# Designing an antibody against a Pseudomonas CZB domain-containing protein

A lysine on one helix of the target, a CZB domain-containing protein from Pseudomonas, meets both chains of the starting antibody Fv. Every structure and binding outcome here is a computational prediction, and none comes from an assay.

Target sequence: MSTVAEGSASVSALRSFCELAKLDHLIYKFRVYKVLFGVSQERGSDFTDHTHCRLGKWYREGDGALHYAHLAGYKDIDAPHAAVHRCAFDAIDAHASGDTAAMLKAVAEMESASLAVQEGLERVVASGEQSPSLLQRRRESEAQSR

Starting design: VH: QVQLQESGPGLVKPSETLSLTCTVSGFGKPLEEWHWVRQAPGKGLEWLGVINNFGETDYNTPFTSRLTISVDTSKNQFSLKLSSVTAADTAVYYCARDRLFVIEHWGQGTLVTVSS VL: EIVLTQSPDFQSVTPKEKVTITCRASQSVGYNLHWYQQKPDQSPKLLIKHAAELVSGIPSRFSGSGSGTDFTLTINSLEAEDAATYYCQQNKEYPYTFGQGTKLEIK

Modelled complex:
Amino acid sequence: MSTVAEGSASVSALRSFCELAKLDHLIYKFRVYKVLFGVSQERGSDFTDHTHCRLGKWYREGDGALHYAHLAGYKDIDAPHAAVHRCAFDAIDAHASGDTAAMLKAVAEMESASLAVQEGLERVVASGEQSPSLLQRRRESEAQSR
Amino acid sequence: QVQLQESGPGLVKPSETLSLTCTVSGFGKPLEEWHWVRQAPGKGLEWLGVINNFGETDYNTPFTSRLTISVDTSKNQFSLKLSSVTAADTAVYYCARDRLFVIEHWGQGTLVTVSS
Amino acid sequence: EIVLTQSPDFQSVTPKEKVTITCRASQSVGYNLHWYQQKPDQSPKLLIKHAAELVSGIPSRFSGSGSGTDFTLTINSLEAEDAATYYCQQNKEYPYTFGQGTKLEIK
């Protein structure tokens, strides 16, 4: 009855989450830059690793893993996502030790990885938008295997 | 920690079907896939194929006509059948668990010898 | 099919020295490259996932780097227990493939 409507609602939820994840990581990067420019007193310990942020939880155990993991692009998100958080820690550590060259290298790597995350998220959304009915079947099967 | 154990005959005659079962401690985590990998004596690792919890498979190219991987989640098992075996199929066969797109947990391996 | 070529095939190394093993992919795998250690008569053991992520419980003397086509596994200050064969493995696309292996021996 509502198979197409449920698939369309699932794609809309996926798009909304992906935009939220991009915003979360933009804010995350702004927090890093505020430390590097001396405007913030935050330390590396105030920053989460990639498994504990909202995207990380969604990806590993949440709706991403349950409903969207079969979509093209999904597999390509985790490694660059980890790199964003790792390079952020490295930049903050290098800044604290006065190693400007290491800090700038870490920032460049963070931004390159951030782009790869955004590209992966957009591929997942595009895949879901092209085939909404696939989301519904996968979700039901995964819920049953629990 | 997930545990995997291969079982099956250690000796198979040429032209027959090699049949192995992997018993796992549990199914049901998101993003789980189940792999078979083999290693001929003194050689490297060769990926054979994969099955997910929904029964969807992918096989390495040389094996597409001979290999069947199946899963029975009610028994916590997945299986390998390789038909028309020759001496070239003699190897240690490993089952392995992939979670979050990396193979991390391996069985101890079982040697299968193809000989008359 | 993505071919992974490791270098060197074999290396005899003095304890405490730095060891570098490379893996080159025939086409980009992004970060989808993993490193395994295999000791004689044992199953492979995952060391590094996604090019650079050290697996919990693996000694910090192991590290990985690279992306795309060129990857490196580094062992800083080799220990006797590190004598093993090392494999890289890609999962960017099916069929998944392994490098041919690098055997390390201790002098």

That lysine, Lys75, lies against heavy-chain Phe101 and hydrogen-bonds with light-chain Asn91 and Tyr96. Antibody residues are labelled heavy-chain or light-chain and numbered sequentially along each chain; unlabelled residues belong to the target.

## The CDR-H1, CDR-H3 and CDR-L1 loops

Problem 1. Heavy-chain Leu31 touches Ala65, Ala69 and Tyr74, while light-chain Tyr31 covers Ala79 and Pro80. What follows from changing heavy-chain leucine 31 to tyrosine and light-chain tyrosine 31 to phenylalanine?

Solution. The pair is predicted to be severely damaging, so the starting design remains the running best. No reliable pose emerges, and this round cannot separate the changes.

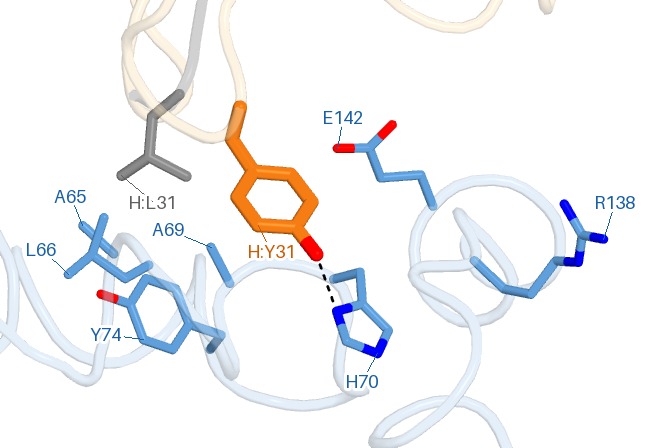
Heavy-chain leucine 31 (gray) to tyrosine (orange) is shown with target Ala65, Ala69 and Tyr74 (blue). These views use one predicted model apiece and draw its polar contacts as dashes; the text goes by what most predictions agree on, which may be fewer bonds.

Problem 2. Heavy-chain Leu100 rests on Arg60, and heavy-chain Phe101 on Tyr59, Tyr74 and Lys75. How do heavy-chain leucine 100 to tryptophan and phenylalanine 101 to arginine fare together?

Solution. They greatly underperform in silico and are dropped. Without a dependable pose, contacts cannot explain the loss, and either change could be responsible.

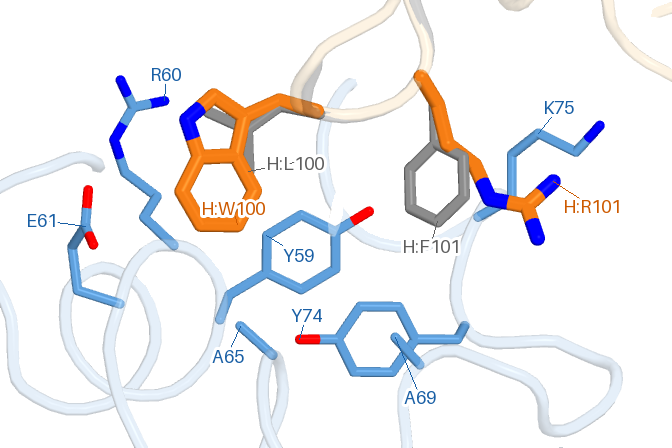
Heavy-chain leucine 100 to tryptophan and phenylalanine 101 to arginine are overlaid on the earlier pose near Tyr59, Arg60 and Lys75.

Problem 3. What if heavy-chain phenylalanine 101 to glutamate puts an acid beside Tyr59, Tyr74 and Lys75?

Solution. It is predicted to be tolerated, but is not kept. The antibody shifts, and the glutamate forms a salt bridge with Arg60 while approaching the like-charged Asp78. New hydrogen bonds elsewhere, to Tyr59 and Asp78, may help offset the lost ring packing.

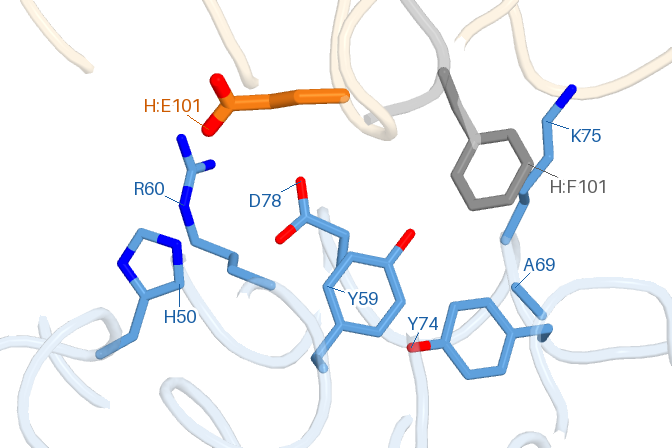
Heavy-chain phenylalanine 101 to glutamate appears with Tyr59, Arg60 and Asp78.

Problem 4. What does light-chain tyrosine 31 to phenylalanine, over Ala79 and Pro80, do alone?

Solution. It matches the running best in silico without replacing it. The ring keeps both contacts, so the hydroxyl seems dispensable. This suggests that the first round's loss comes from heavy-chain Tyr31 or from the combination.

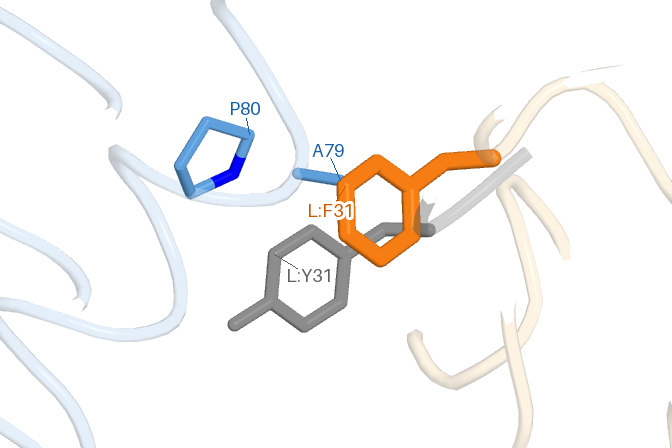
Light-chain tyrosine 31 to phenylalanine is drawn beside Ala79 and Pro80.

Problem 5. How does heavy-chain leucine 31 to arginine fare where the leucine meets Ala65, Ala69 and Tyr74?

Solution. The prediction is about level, and leucine stays. In a shifted pose, arginine touches only Ala69, while the light chain loses polar links to Lys75 and Asp76 and gains one to His50. A flexible side chain may find room here more easily than a rigid tyrosine ring.

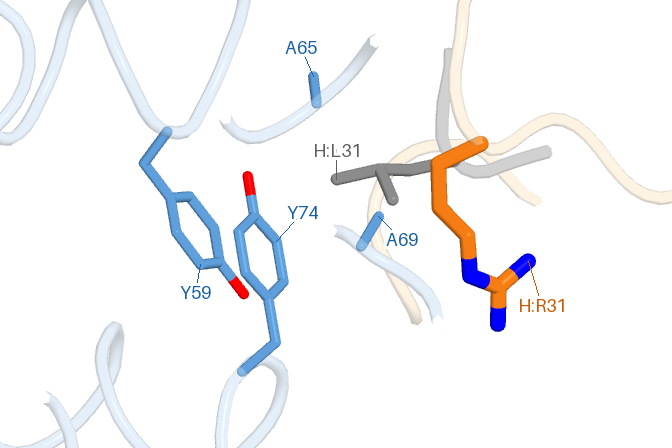
Heavy-chain leucine 31 to arginine appears among Ala65, Ala69 and Tyr74.

Problem 6. What comes of heavy-chain phenylalanine 101 to leucine, replacing the ring against Tyr59, Tyr74 and Lys75?

Solution. The variant underperforms heavily in silico and is discarded, with no trustworthy pose. Leucine may lose the ring's broad packing without offering the compensating salt bridge that glutamate finds.

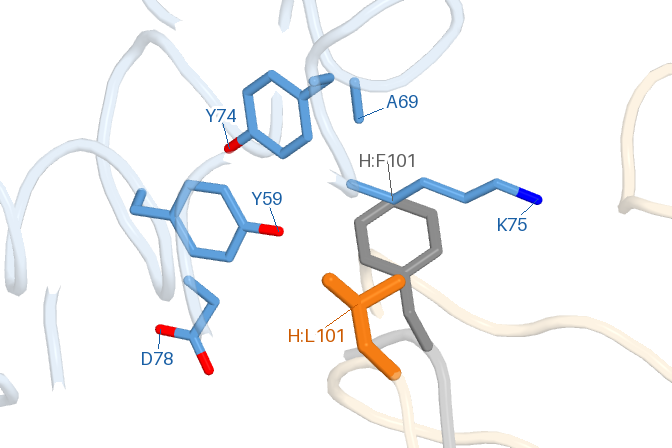
Heavy-chain phenylalanine 101 to leucine is shown near Tyr59, Tyr74 and Lys75.

## Across the heavy-chain loops

Problem 7. Heavy-chain Asn53, in CDR-H2, has no consistent target partner. What is the effect of heavy-chain asparagine 53 to aspartate?

Solution. The change is predicted to be advantageous and enters the running best. Aspartate forms a salt bridge with Arg139, and its backbone hydrogen-bonds to that of Glu140. Neighbouring heavy-chain Phe54 trades Ser141 for Arg137 and Arg139. Adding negative charge with almost no change in shape probably suits this arginine-rich loop.

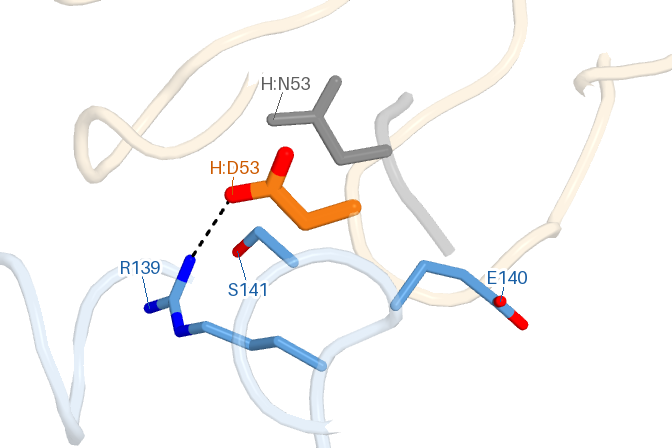
Heavy-chain asparagine 53 to aspartate appears beside Arg139, Glu140 and Ser141.

Problem 8. Heavy-chain Arg99 pairs with Glu61 and hydrogen-bonds to the backbone of Arg60. How does heavy-chain arginine 99 to asparagine fare?

Solution. It is predicted to be highly damaging, and arginine stays. The complex has no convincing pose; losing charge, reach or both may be the cause.

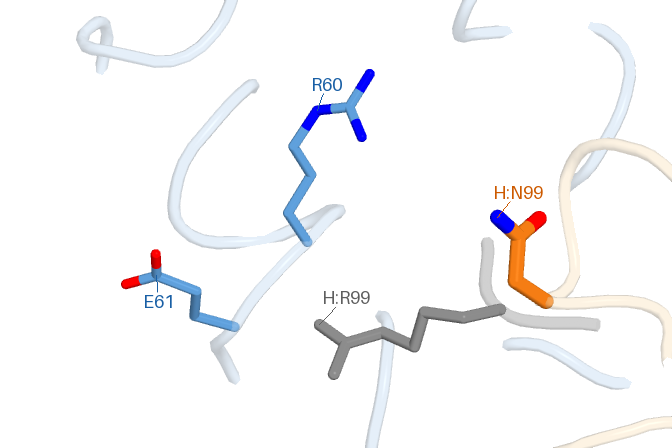
Heavy-chain arginine 99 to asparagine is drawn with Arg60 and Glu61.

Problem 9. What about heavy-chain arginine 99 to lysine, at the same contact with Arg60 and Glu61?

Solution. Lysine is predicted to be tolerated, though it is not adopted. It holds no lasting target contact, while the light chain picks up Ala83, Arg86 and Ala113. A long, positive side chain may matter more than the particular salt bridge, but the contacts do not show why.

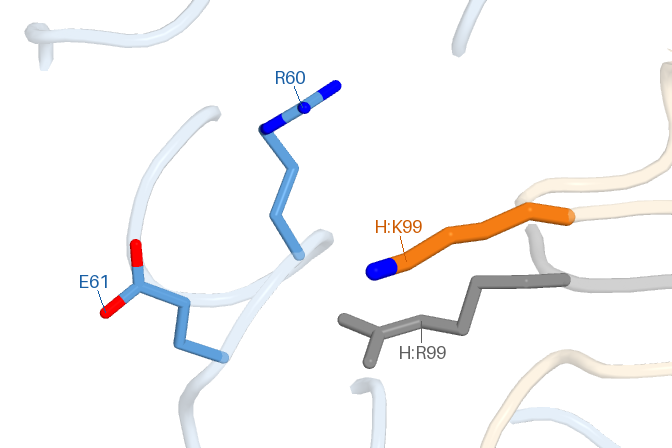
Heavy-chain arginine 99 to lysine is shown with Arg60 and Glu61.

Problem 10. Heavy-chain Pro30 lies on Ala65 and Leu66, and heavy-chain Phe101 on Tyr59, Tyr74 and Lys75. What results from combining heavy-chain proline 30 to leucine and phenylalanine 101 to tryptophan?

Solution. The pair outperforms the running best in silico, and both changes carry forward. Each keeps its predecessor's partners, and tryptophan adds a hydrogen bond to Tyr59. Elsewhere, contacts with His70, Ala83 and Arg86 appear, while heavy-chain Arg99 loses its salt bridge. Tryptophan's broad ring and NH group plausibly help, but neither change is tested alone.

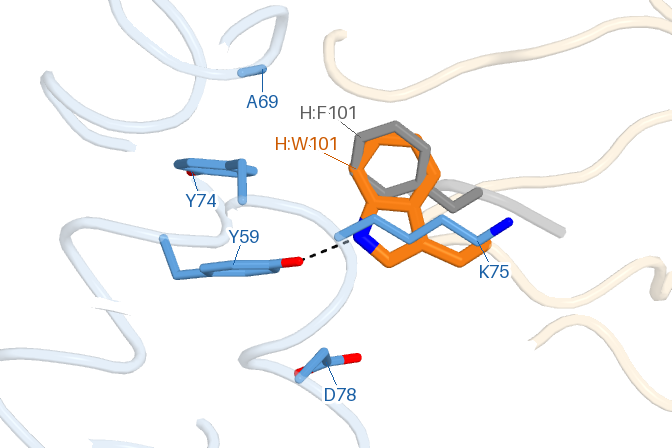
Heavy-chain phenylalanine 101 to tryptophan appears among Tyr59, Tyr74 and Lys75.

Problem 11. Heavy-chain Glu56 now forms a salt bridge with Arg137. What does heavy-chain glutamate 56 to tyrosine do?

Solution. It underperforms in silico and is set aside. Tyrosine finds no stable partner, heavy-chain Asp53 loses its bonds to Arg139 and Glu140, and heavy-chain Phe54 leaves Arg137. The two acids probably secure this target loop together.

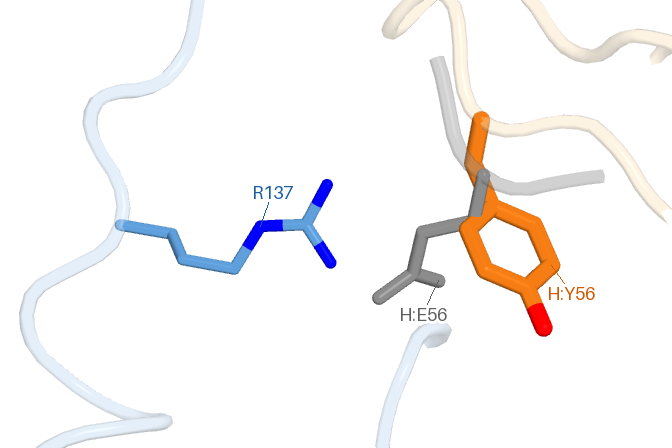
Heavy-chain glutamate 56 to tyrosine is drawn beside Arg137.

## CDR-L1 and the target helices

Problem 12. Light-chain Tyr31 now touches Ala79, Pro80, Ala83 and Ala113. How does light-chain tyrosine 31 to tryptophan compare?

Solution. Predicted to be advantageous, it joins the running best. Tryptophan retains those contacts, reaches Glu109 and Ser112, and hydrogen-bonds to Glu109. The small alanine side chains likely leave room for a wide ring, whose NH can donate a hydrogen bond.

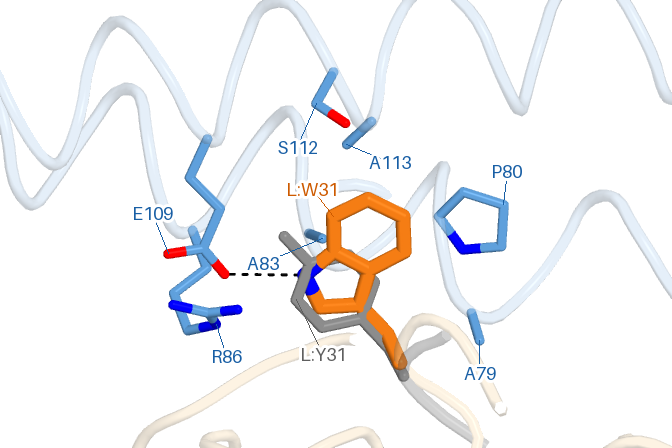
Light-chain tyrosine 31 to tryptophan appears with Ala79, Pro80, Glu109 and Ala113.

Problem 13. Light-chain Trp31 spans Ala79, Pro80, Ala83, Glu109, Ser112 and Ala113. What follows from light-chain tryptophan 31 to histidine?

Solution. The design underperforms by a wide margin in silico, so tryptophan remains. Histidine touches only Ala79 and Ala83, and the bond to Glu109 disappears. Its ring is probably too small and polar to cover this largely nonpolar patch.

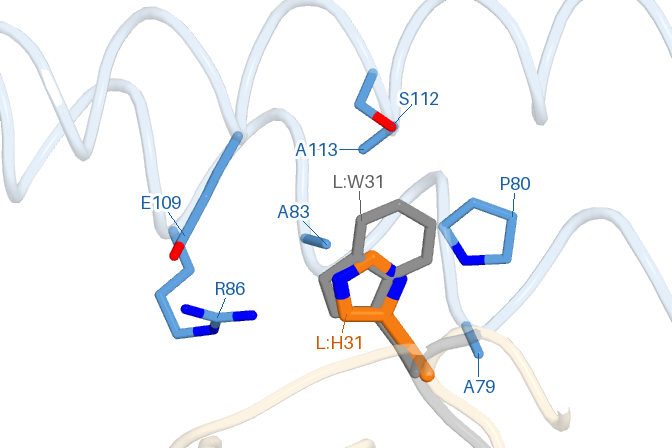
Light-chain tryptophan 31 to histidine is shown near Ala79, Ala83 and Glu109.

Problem 14. Light-chain Asn32, initially hydrogen-bonded to Asp76, now only grazes Ala79. What does light-chain asparagine 32 to phenylalanine do?

Solution. The computed outcome is much the same, and asparagine stays. Phenylalanine lies against Lys75, Asp76, Ala79 and Pro80, and light-chain His50 gains a hydrogen bond to Asp78. The cost of shielding charged groups from water may cancel the added packing.

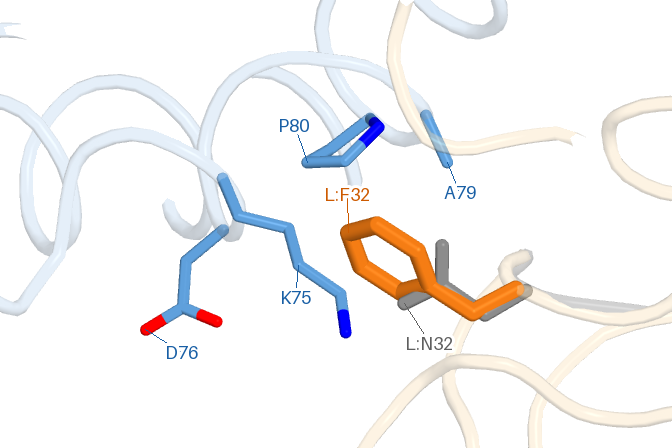
Light-chain asparagine 32 to phenylalanine appears beside Lys75, Asp76, Ala79 and Pro80.

## CDR-H2 and the arginine-rich loop

Problem 15. Heavy-chain Phe54 rests against His70, Arg137, Arg138 and Arg139. How does heavy-chain phenylalanine 54 to leucine fare?

Solution. It is predicted to be tolerated, leaving the running best unchanged. Leucine makes no persistent contact, which suggests that the ring contributes less than its packing implies.

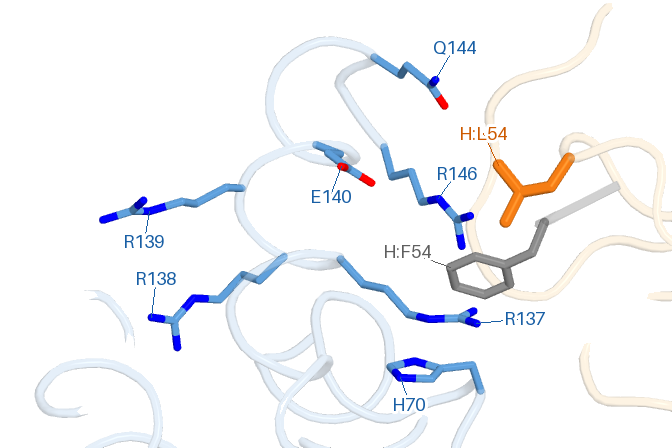
Heavy-chain phenylalanine 54 to leucine is drawn with His70, Arg137, Arg138 and Arg139.

## The whole interface

The overall best design, from round 12, far outperforms the start in silico. It carries heavy-chain proline 30 to leucine, asparagine 53 to aspartate and phenylalanine 101 to tryptophan, plus light-chain tyrosine 31 to tryptophan.

Final design: VH: QVQLQESGPGLVKPSETLSLTCTVSGFGKLLEEWHWVRQAPGKGLEWLGVINDFGETDYNTPFTSRLTISVDTSKNQFSLKLSSVTAADTAVYYCARDRLWVIEHWGQGTLVTVSS VL: EIVLTQSPDFQSVTPKEKVTITCRASQSVGWNLHWYQQKPDQSPKLLIKHAAELVSGIPSRFSGSGSGTDFTLTINSLEAEDAATYYCQQNKEYPYTFGQGTKLEIK

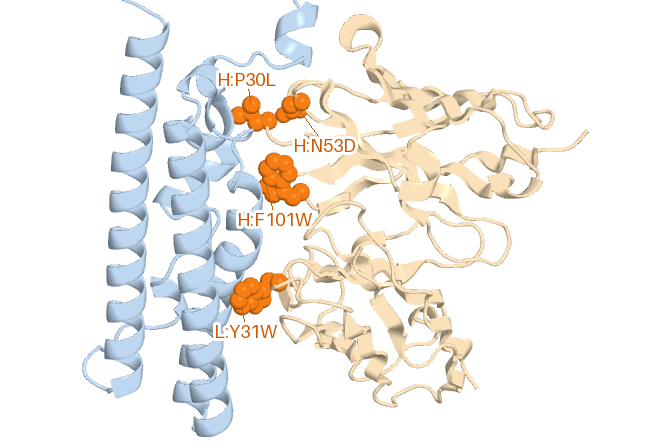
The final complex shows the target in pale blue, the binder in pale orange and the side chains that differ from the start as orange spheres.

Against this target, the predictions favor acids at heavy-chain 53 and 56, facing Arg139 and Arg137, and tryptophan at light-chain 31, covering the alanine-rich patch and reaching Glu109. They also favor tryptophan at heavy-chain 101, against Tyr59, Tyr74 and Lys75, paired with leucine at heavy-chain 30. Heavy-chain 99 appears to need a long, positive side chain, whereas an aromatic ring at heavy-chain 54 or light-chain 32 brings no clear predicted benefit.

The predictions argue against leucine at heavy-chain 101, asparagine at heavy-chain 99, tyrosine at heavy-chain 56 and histidine at light-chain 31. They also disfavor heavy-chain Trp100 combined with heavy-chain Arg101 and, less certainly, tyrosine at heavy-chain 31.